User: The target is an iron chaperone from Lactobacillaceae: MNAEILEYIDNISNAENRKKFKSIIDWTMTNYPKLDMRMAWNQPTFTDHGTFIVSYKSTIDHISVTSEVYTIQKFTKEIRNSGYKYGKMTYQIPYSENFDSKLLQTLIDFNISDKRDTTRFWRKNSDA

The starting antibody Fv, with each chain numbered sequentially, is: VH: EVQLVQSGAEVKKPGESLKISCKGSGYSFTFYNMHWVRQAPGQRLEWMGSIDTNNGKTAYNQKFKDRFVFSLDTSVSTAYLQISSLKAEDTAVYYCARDDFMGLGYWGQGTTVTVSS VL: DIQMTQSPSSVSASVGDRVTITCSASQGIGDFLNWYQQKPGKAPKLLIYHVDELESGVPSRFSGSGSGTDFTLTISSLQPEDFATYYCQYHDFRHITFGGGTKLEIK

Modelled complex:
């Protein structure tokens, strides 16, 4: 695990939140060992062959999962079914709950597959 | 609805200090980094730097590493820009803007600062 | 240290004209390029992000293109409300740099 990512995790002051945030990072690394991990926007970010896949931010009450506008829109129903609040590029996992690993797997698998031939960091303008 | 509301205009003398506030509402304040942007009269936009609203970590544009301090009060969802030892060249409009990863999607209305003797 | 250069610095055009504004980076910036519109006395408004994605509520007459170091903003049919200054912006993981702006004046 990258030293900057370890420092990010260590700076989460609430011990229970720190453990839960580390568990989603560990889960991602274990299930997707071919993703590259780095700091971006002061938060842990995972890429595949240079393209954005997923990013995570810790806050006092939630883990923010960042994806892309297209991906959030495509899986809005599944995000709602998990009970999570969401925005244009994010959904929020309350620290009071366990993360829905099936939802997260669905989003990551889709991005890896759909962006397999993508040559830039962000997704190209999507079809309407 | 997402809003960023800044404190009102300031008229100051050289050597004084001021503190501009930027209150966010309609969203989880600590989810999105806050940026400060300056625009002197008739001039371009200048990025001053950012603050992580969750942990207070700052990044300053090298030009603004002196006399300019970003801070937070997350209990009232507010970011602050403090300017010390004011100079006439600090006369500008100061904006806060929320970083949405796609760009600076929400901006405060701006705080006009006038520094004159 | 990435520098962003916009041209022209100002342009005067008629309603209905096609207008193109360019932005050049001092080195390759990938797709980390945004465009903003600023009307007099107002805060800037995000117009286009990630080179070519329109922000919500932005009219389809606006488009962005480019790659590497050279990027363009195009207004396909200029409207009176498009009088503004336009800024390109480099925005990556660590740094933000605005271009110098292009003032668009309607004849």
């Amino acid at each position: 695990m990258n030293a900057e990512i370890l420092e990010y995790i260590d700076n989460i002051s609430n011990a229970e939140n720190r453990k839960k945030f580390k568990s989603i990072i560990d889960w991602t690394m274990t299930n997707y060992p071919k993703l590259d991990m780095r700091m971006a926007w002061n938060q842990p970010t995972f890429t595949d062959h240079g393209t954005f896949i997923v990013s995570y931010k810790s806050t006092i009450d939630h883990i923010s999962v960042t994806s892309e506008v297209y991906t959030i829109q495509k899986f809005t129903k599944e995000i709602r079914n998990s009970g999570y609040k969401y925005g244009k590029m994010t959904y929020q996992i309350p620290y009071s709950e366990n993360f829905d690993s099936k939802l997260l797997q669905t989003l990551i698998d889709f991005n890896i597959s759909d962006k397999r031939d993508t040559t830039r960091f962000w997704r190209k303008n999507s079809d309407a | 609805e997402v809003q960023l509301v800044q404190s009102g205009a300031e008229v100051k003398k050289p050597g004084e200090s001021l503190k501009i506030s930027c209150k966010g509402s309609g969203y989880s304040f600590t989810f999105y980094n806050m940026h400060w942007v300056r625009q002197a009269p008739g001039q371009r936009l200048e990025w001053m730097g950012s603050i992580d609203t969750n942990n207070g970590k700052t990044a300053y544009n090298q030009k603004f590493k002196d006399r300019f301090v970003f801070s937070l009060d997350t209990s009232v969802s507010t970011a602050y820009l403090q300017i010390s030892s004011l100079k006439a060249e600090d006369t500008a409009v100061y904006y806060c803007a929320r970083d949405d990863f796609m760009g600076l999607g929400y901006w405060g209305q701006g705080t006009t600062v006038t520094v004159s003797s | 240290d990435i520098q962003m250069t916009q041209s022209p610095s100002s342009v005067s055009a008629s309603v209905g004209d096609r207008v193109t504004i360019t932005c050049s980076a001092s080195q390759g910036i990938g797709d980390f390029l945004n465009w903003y519109q600023q009307k007099p006395g107002k805060a800037p408004k995000l117009l286009i992000y990630h080179v070519d994605e329109l922000e919500s509520g932005v009219p389809s007459r606006f488009s962005g293109s480019g790659s590497g170091t050279d990027f363009t903003l195009t207004i396909s049919s200029l409207q009176p409300e498009d009088f503004a200054t336009y800024y390109c912006q480099y925005h990556d993981f660590r740094h933000i740099t605005f271009g110098g702006g292009t003032k668009l004046e309607i004849k």

Model: All structures and binding outcomes here are computed predictions, not measurements.

User: I'm thinking about H:Asn54Gln in the binder's CDR-H2. Is it worth it?

Model: Not for binding; no difference is expected. Asparagine hydrogen-bonds to the backbone of target Ser58, while the longer glutamine rests against target Thr59 instead, apparently an even trade. The starting design remains the template, meaning the best design so far.

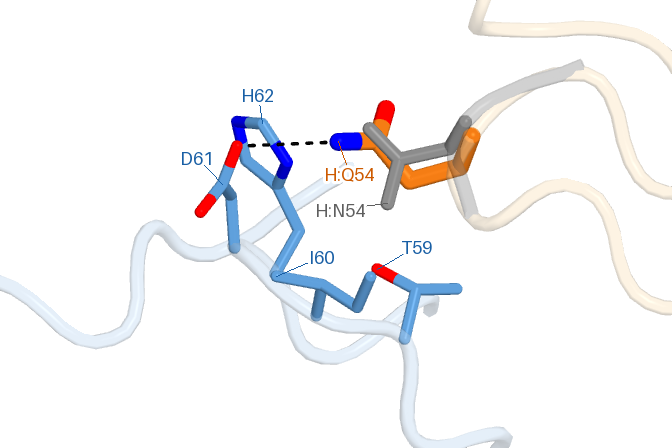
H:Asn54Gln, with the old binder overlaid on the new pose, shows the old side chain in gray, the new in orange and target Thr59 to His62 in blue. Dashes in these pictures mark polar contacts in a single prediction; a bond that most other predictions lack is treated as absent in the text.

User: Is the binder worse than the template after H:Lys57Trp?

Model: No, it is predicted to bind about the same. This CDR-H2 lysine only grazes target Asn42. Tryptophan packs against it, and H:Phe31 gains a backbone hydrogen bond to target Lys57, but neither brings a clear benefit. The template stays.

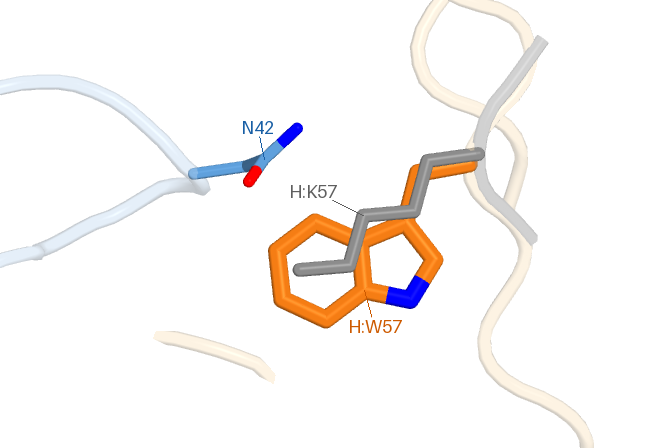
H:Lys57Trp is shown beside target Asn42.

User: Would L:Ser56Trp likely compromise the binder's hold?

Model: Unlikely; the hold is predicted to tighten. Both serine and tryptophan at this CDR-L2 position merely brush target Lys88, so the contacts don't explain the gain. This candidate becomes the template.

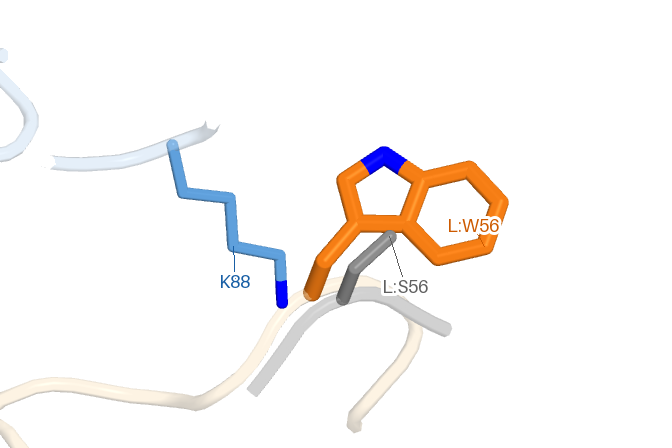
L:Ser56Trp is shown with target Lys88.

User: Are H:Asp52Asn and H:Asn54Gly worth making together?

Model: Probably not; binding is predicted to fall sharply. In CDR-H2, H:Asp52 forms a salt bridge with target Lys57 and a hydrogen bond with target Asn42, while H:Asn54 bonds to the backbone of target Ser58. The candidate cannot be placed reliably, so its contacts are unknown. Losing the charge that pairs with the lysine is a plausible cause, though this pair alone cannot separate the two changes. The template stays.

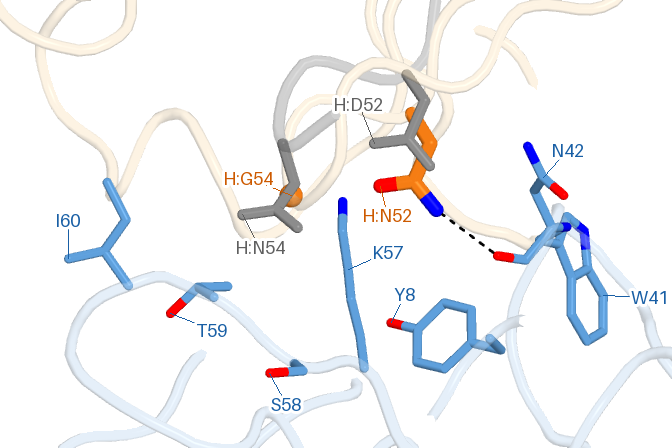
H:Asp52Asn and H:Asn54Gly appear among target residues including Asn42, Lys57 and Ser58.

User: Is the binder worse than the template after H:Phe31Asp and H:Met102Arg?

Model: No, it is predicted to bind far better. In CDR-H1, phenylalanine lies against target Thr59, His62, Ser64 and Gln92, all polar. Aspartate still touches His62 and hydrogen-bonds to it and Gln92, which probably suits that patch better. In CDR-H3, methionine contacts target Lys88 and Met89; arginine keeps the Met89 contact but brings its positive charge near the lysine's. Neither change can be credited alone, and both enter the template.

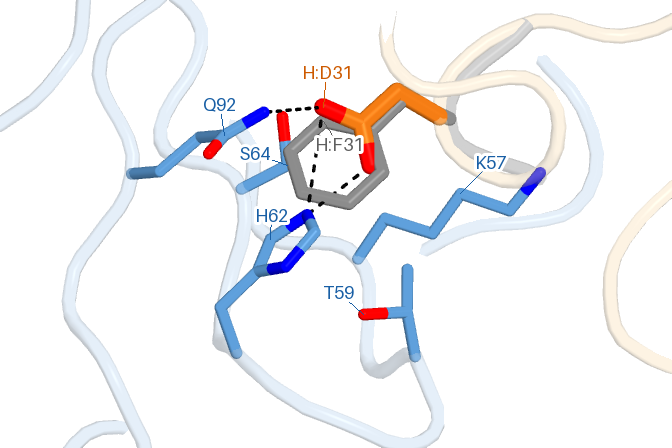
H:Phe31Asp is shown with target Lys57, Thr59, His62, Ser64 and Gln92.

User: Would H:Asp100Glu likely compromise the hold?

Model: Unlikely; the modelled hold stays about the same. Either acid at this CDR-H3 position hardly reaches target Met89. Elsewhere, H:Phe101 loses contact with target Gln43 and L:Glu55 loses its salt bridge to target Lys88, at no evident cost. The template keeps aspartate.

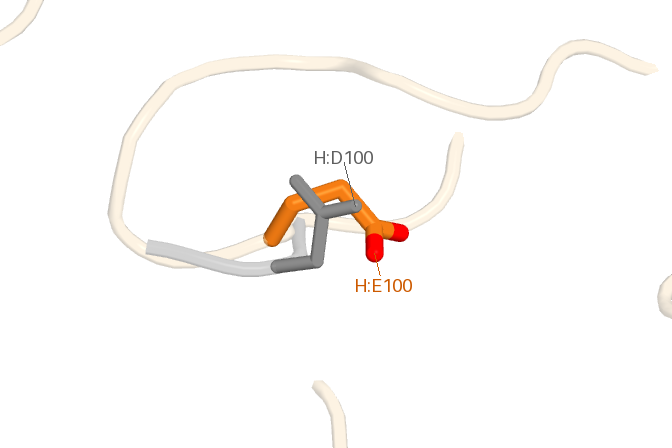
H:Asp100Glu is shown with no target residue near enough to draw.

User: What about H:Asp31Lys? Is it worthwhile?

Model: Probably not; a large drop in binding is predicted. Aspartate hydrogen-bonds to target His62 and Gln92, whereas the lysine candidate has no dependable pose. Lysine is longer, positive and unable to accept hydrogen bonds, so it probably fits this patch poorly. Aspartate stays.

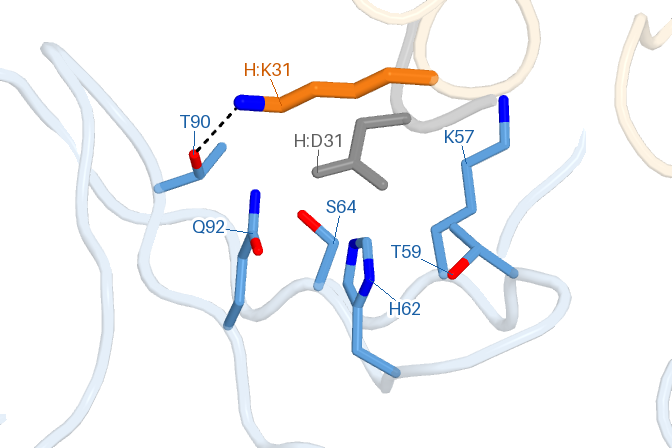
H:Asp31Lys appears among target residues including His62, Ser64 and Gln92.

User: Do H:Ser28Asp and H:Lys57Thr make a worse binder than the template?

Model: No, predicted binding is about the same. In CDR-H1, aspartate keeps serine's hydrogen bond to target Gln92, adding contact with target His62 and a salt bridge to target Lys85. Threonine settles against target Asn42, which lysine only skims. The cost of stripping water from polar groups may offset the added contacts. Neither change is kept.

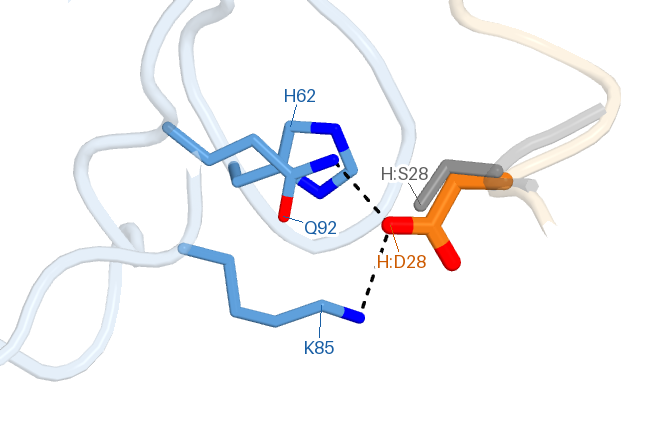
H:Ser28Asp is shown with target His62, Lys85 and Gln92.

User: Would H:Asn54Gly alone be likely to loosen the hold?

Model: Unlikely; a tighter hold is predicted. Glycine gives up asparagine's hydrogen bond to the target Ser58 backbone and its packing against Thr59. However, new hydrogen bonds join H:Asp31 to target Ser64, H:Thr53 to target Lys57, and the H:Phe101 backbone to target Trp41. These seem to outweigh losses that also include H:Tyr32's bond to target Thr90, perhaps because glycine lets the loop settle differently.

This candidate becomes the template. It also points to H:Asp52Asn as the likelier problem in the earlier pair, though the template then was different.

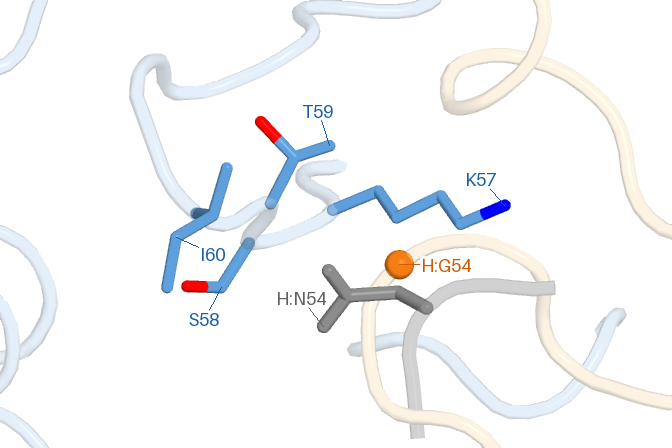
H:Asn54Gly is shown beside target Lys57 to Ile60.

User: I'm considering H:Gly54Asn with H:Asn55His. Is that worth it?

Model: Probably not; binding is predicted to fall. Histidine packs against and hydrogen-bonds to target Tyr8, which H:Asn55 scarcely meets. Asparagine at H:54 recovers its contacts with target Ser58 and Thr59, but the hydrogen bonds that arrived with glycine disappear. That reversal could account for the drop, leaving histidine's own effect unclear. The template stays.

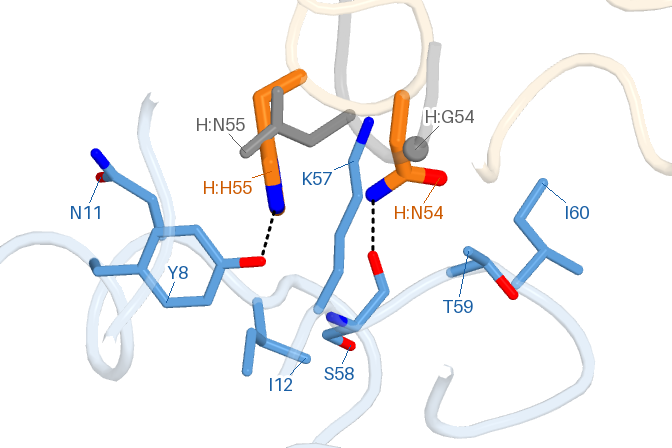
H:Gly54Asn and H:Asn55His appear among target residues including Tyr8, Ser58 and Thr59.

User: Is the binder worse than the template after H:Phe101Met and L:Arg94Asn?

Model: Yes, it is predicted to bind worse. The CDR-H3 phenylalanine nestles among target Trp41, Thr66, Met89, Thr90 and Trp122; methionine, lacking the broad ring, loses Met89 and Thr90. In CDR-L3, arginine's salt bridge to target Glu4 gives way to an asparagine that only grazes target Trp41 and Asn42. Elsewhere, the light chain gains bonds to target Arg120 and Asn125, while H:Thr30 and H:Thr53 lose theirs to target Lys57. Either change could be responsible, and neither is kept.

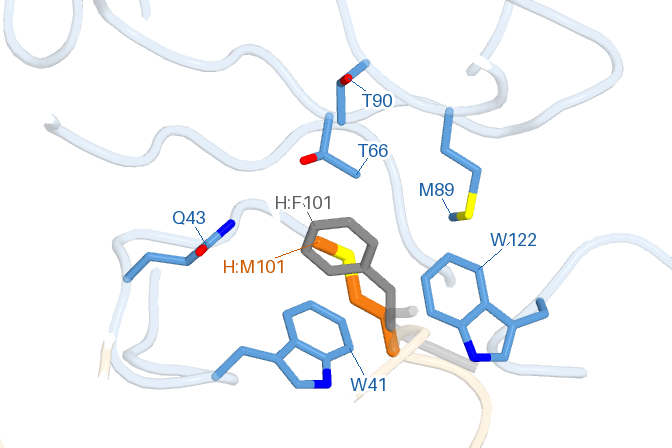
H:Phe101Met appears among target residues including Trp41, Met89, Thr90 and Trp122.

User: Would H:Tyr106Ile with L:Phe93Tyr likely compromise the hold?

Model: Unlikely; the hold is expected to stay about the same. H:Tyr106 in CDR-H3 only brushes target Lys88, and isoleucine makes no lasting contact. In CDR-L3, tyrosine keeps phenylalanine's packing against target Ala40, Trp41 and Phe121 and its backbone bond to Trp41. It trades packing against target Arg38 for packing and a hydrogen bond with target Trp122. Either ring seems acceptable, and the template stays.

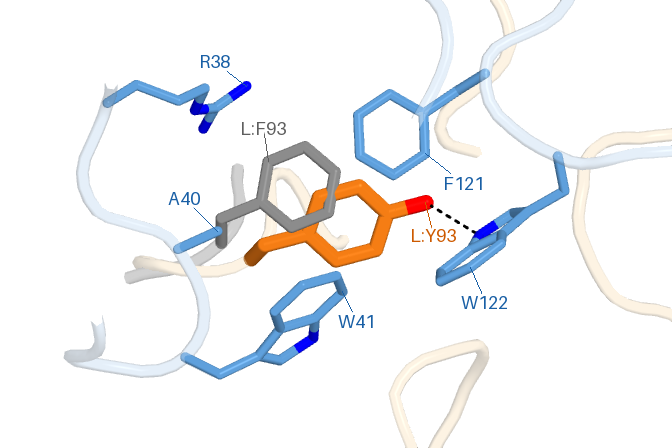
L:Phe93Tyr is shown with target Arg38, Ala40, Trp41, Phe121 and Trp122.

User: Is L:Glu53His worth making?

Model: Probably not; weaker binding is predicted. This CDR-L2 glutamate forms salt bridges with target Arg120 and Lys124 and hydrogen-bonds to the backbone of target Asn125. Histidine still lies against Lys124 and Asn125 but makes none of those bonds, and some heavy-chain contacts shift too. This basic stretch appears to favor a negative partner, and glutamate stays.

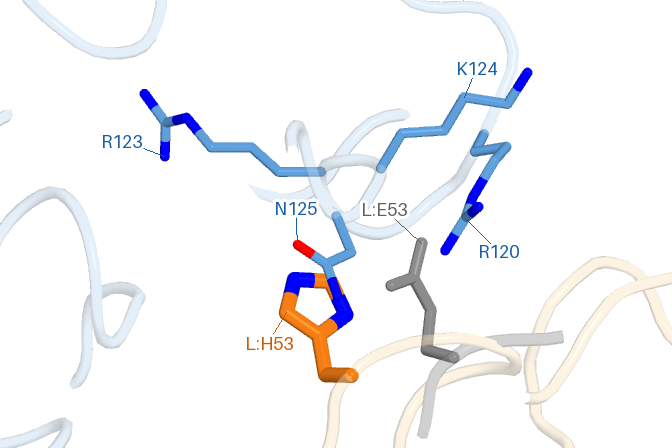
L:Glu53His is shown with target Arg120, Arg123, Lys124 and Asn125.

User: Is the binder worse than the template after H:Gly54Asp and L:Phe93His?

Model: Yes, its computed binding is worse. Like glycine, aspartate hardly touches target Lys57 to Ile60, yet the hydrogen bonds gained with glycine vanish again. Histidine keeps most of phenylalanine's contacts but hydrogen-bonds to target Arg38 instead of packing against it. Losing glycine plausibly contributes, though the more polar ring may too. Neither change is kept.

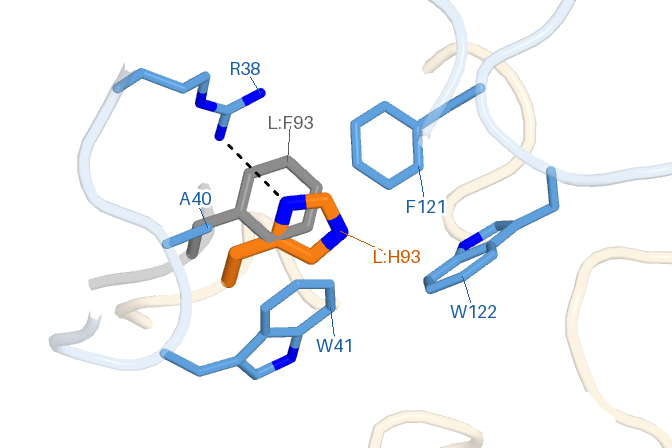
L:Phe93His is shown with target Arg38, Ala40, Trp41, Phe121 and Trp122.

User: Which design is best overall?

Model: The template carrying L:Ser56Trp, H:Phe31Asp, H:Met102Arg and H:Asn54Gly is predicted to bind far better than the start, with a confidently modelled interface. Its sequence is: VH: EVQLVQSGAEVKKPGESLKISCKGSGYSFTDYNMHWVRQAPGQRLEWMGSIDTGNGKTAYNQKFKDRFVFSLDTSVSTAYLQISSLKAEDTAVYYCARDDFRGLGYWGQGTTVTVSS VL: DIQMTQSPSSVSASVGDRVTITCSASQGIGDFLNWYQQKPGKAPKLLIYHVDELEWGVPSRFSGSGSGTDFTLTISSLQPEDFATYYCQYHDFRHITFGGGTKLEIK

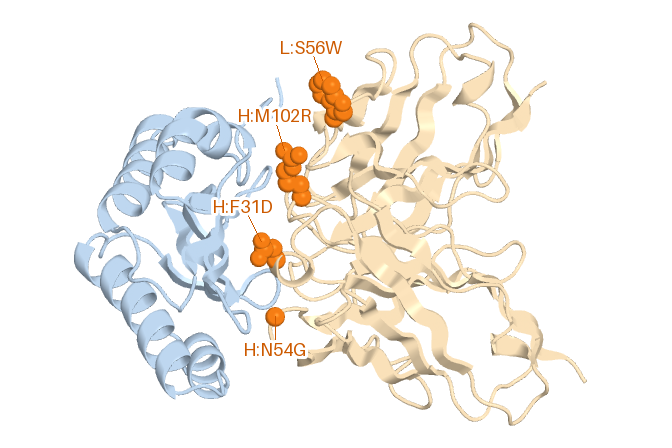
The final complex shows the target in pale blue and the binder in pale orange, with side chains that differ from the start as orange spheres.

User: What does this target want from a binder?

Model: The predictions favor acidic side chains facing its polar and basic patches: H:Asp31 at target His62, Ser64 and Gln92; H:Asp52 at target Lys57; and L:Glu53 at target Arg120 and Lys124. They favor aromatic rings around target Trp41, with phenylalanine at H:101 and phenylalanine or tyrosine at L:93. L:Arg94 pairs with target Glu4, and H:Arg102 lies against target Met89 and Trp122. Apart from H:31 and L:53, these preferences rest on paired changes and are less certain.

Single changes also favor glycine at H:54 and, for unclear reasons, tryptophan at L:56. The predictions argue against lysine at H:31, removing the acids at H:52 or L:53, restoring a side chain at H:54, or replacing H:Phe101 and L:Arg94 together. Extra contacts at H:28 and H:57 bring no predicted gain.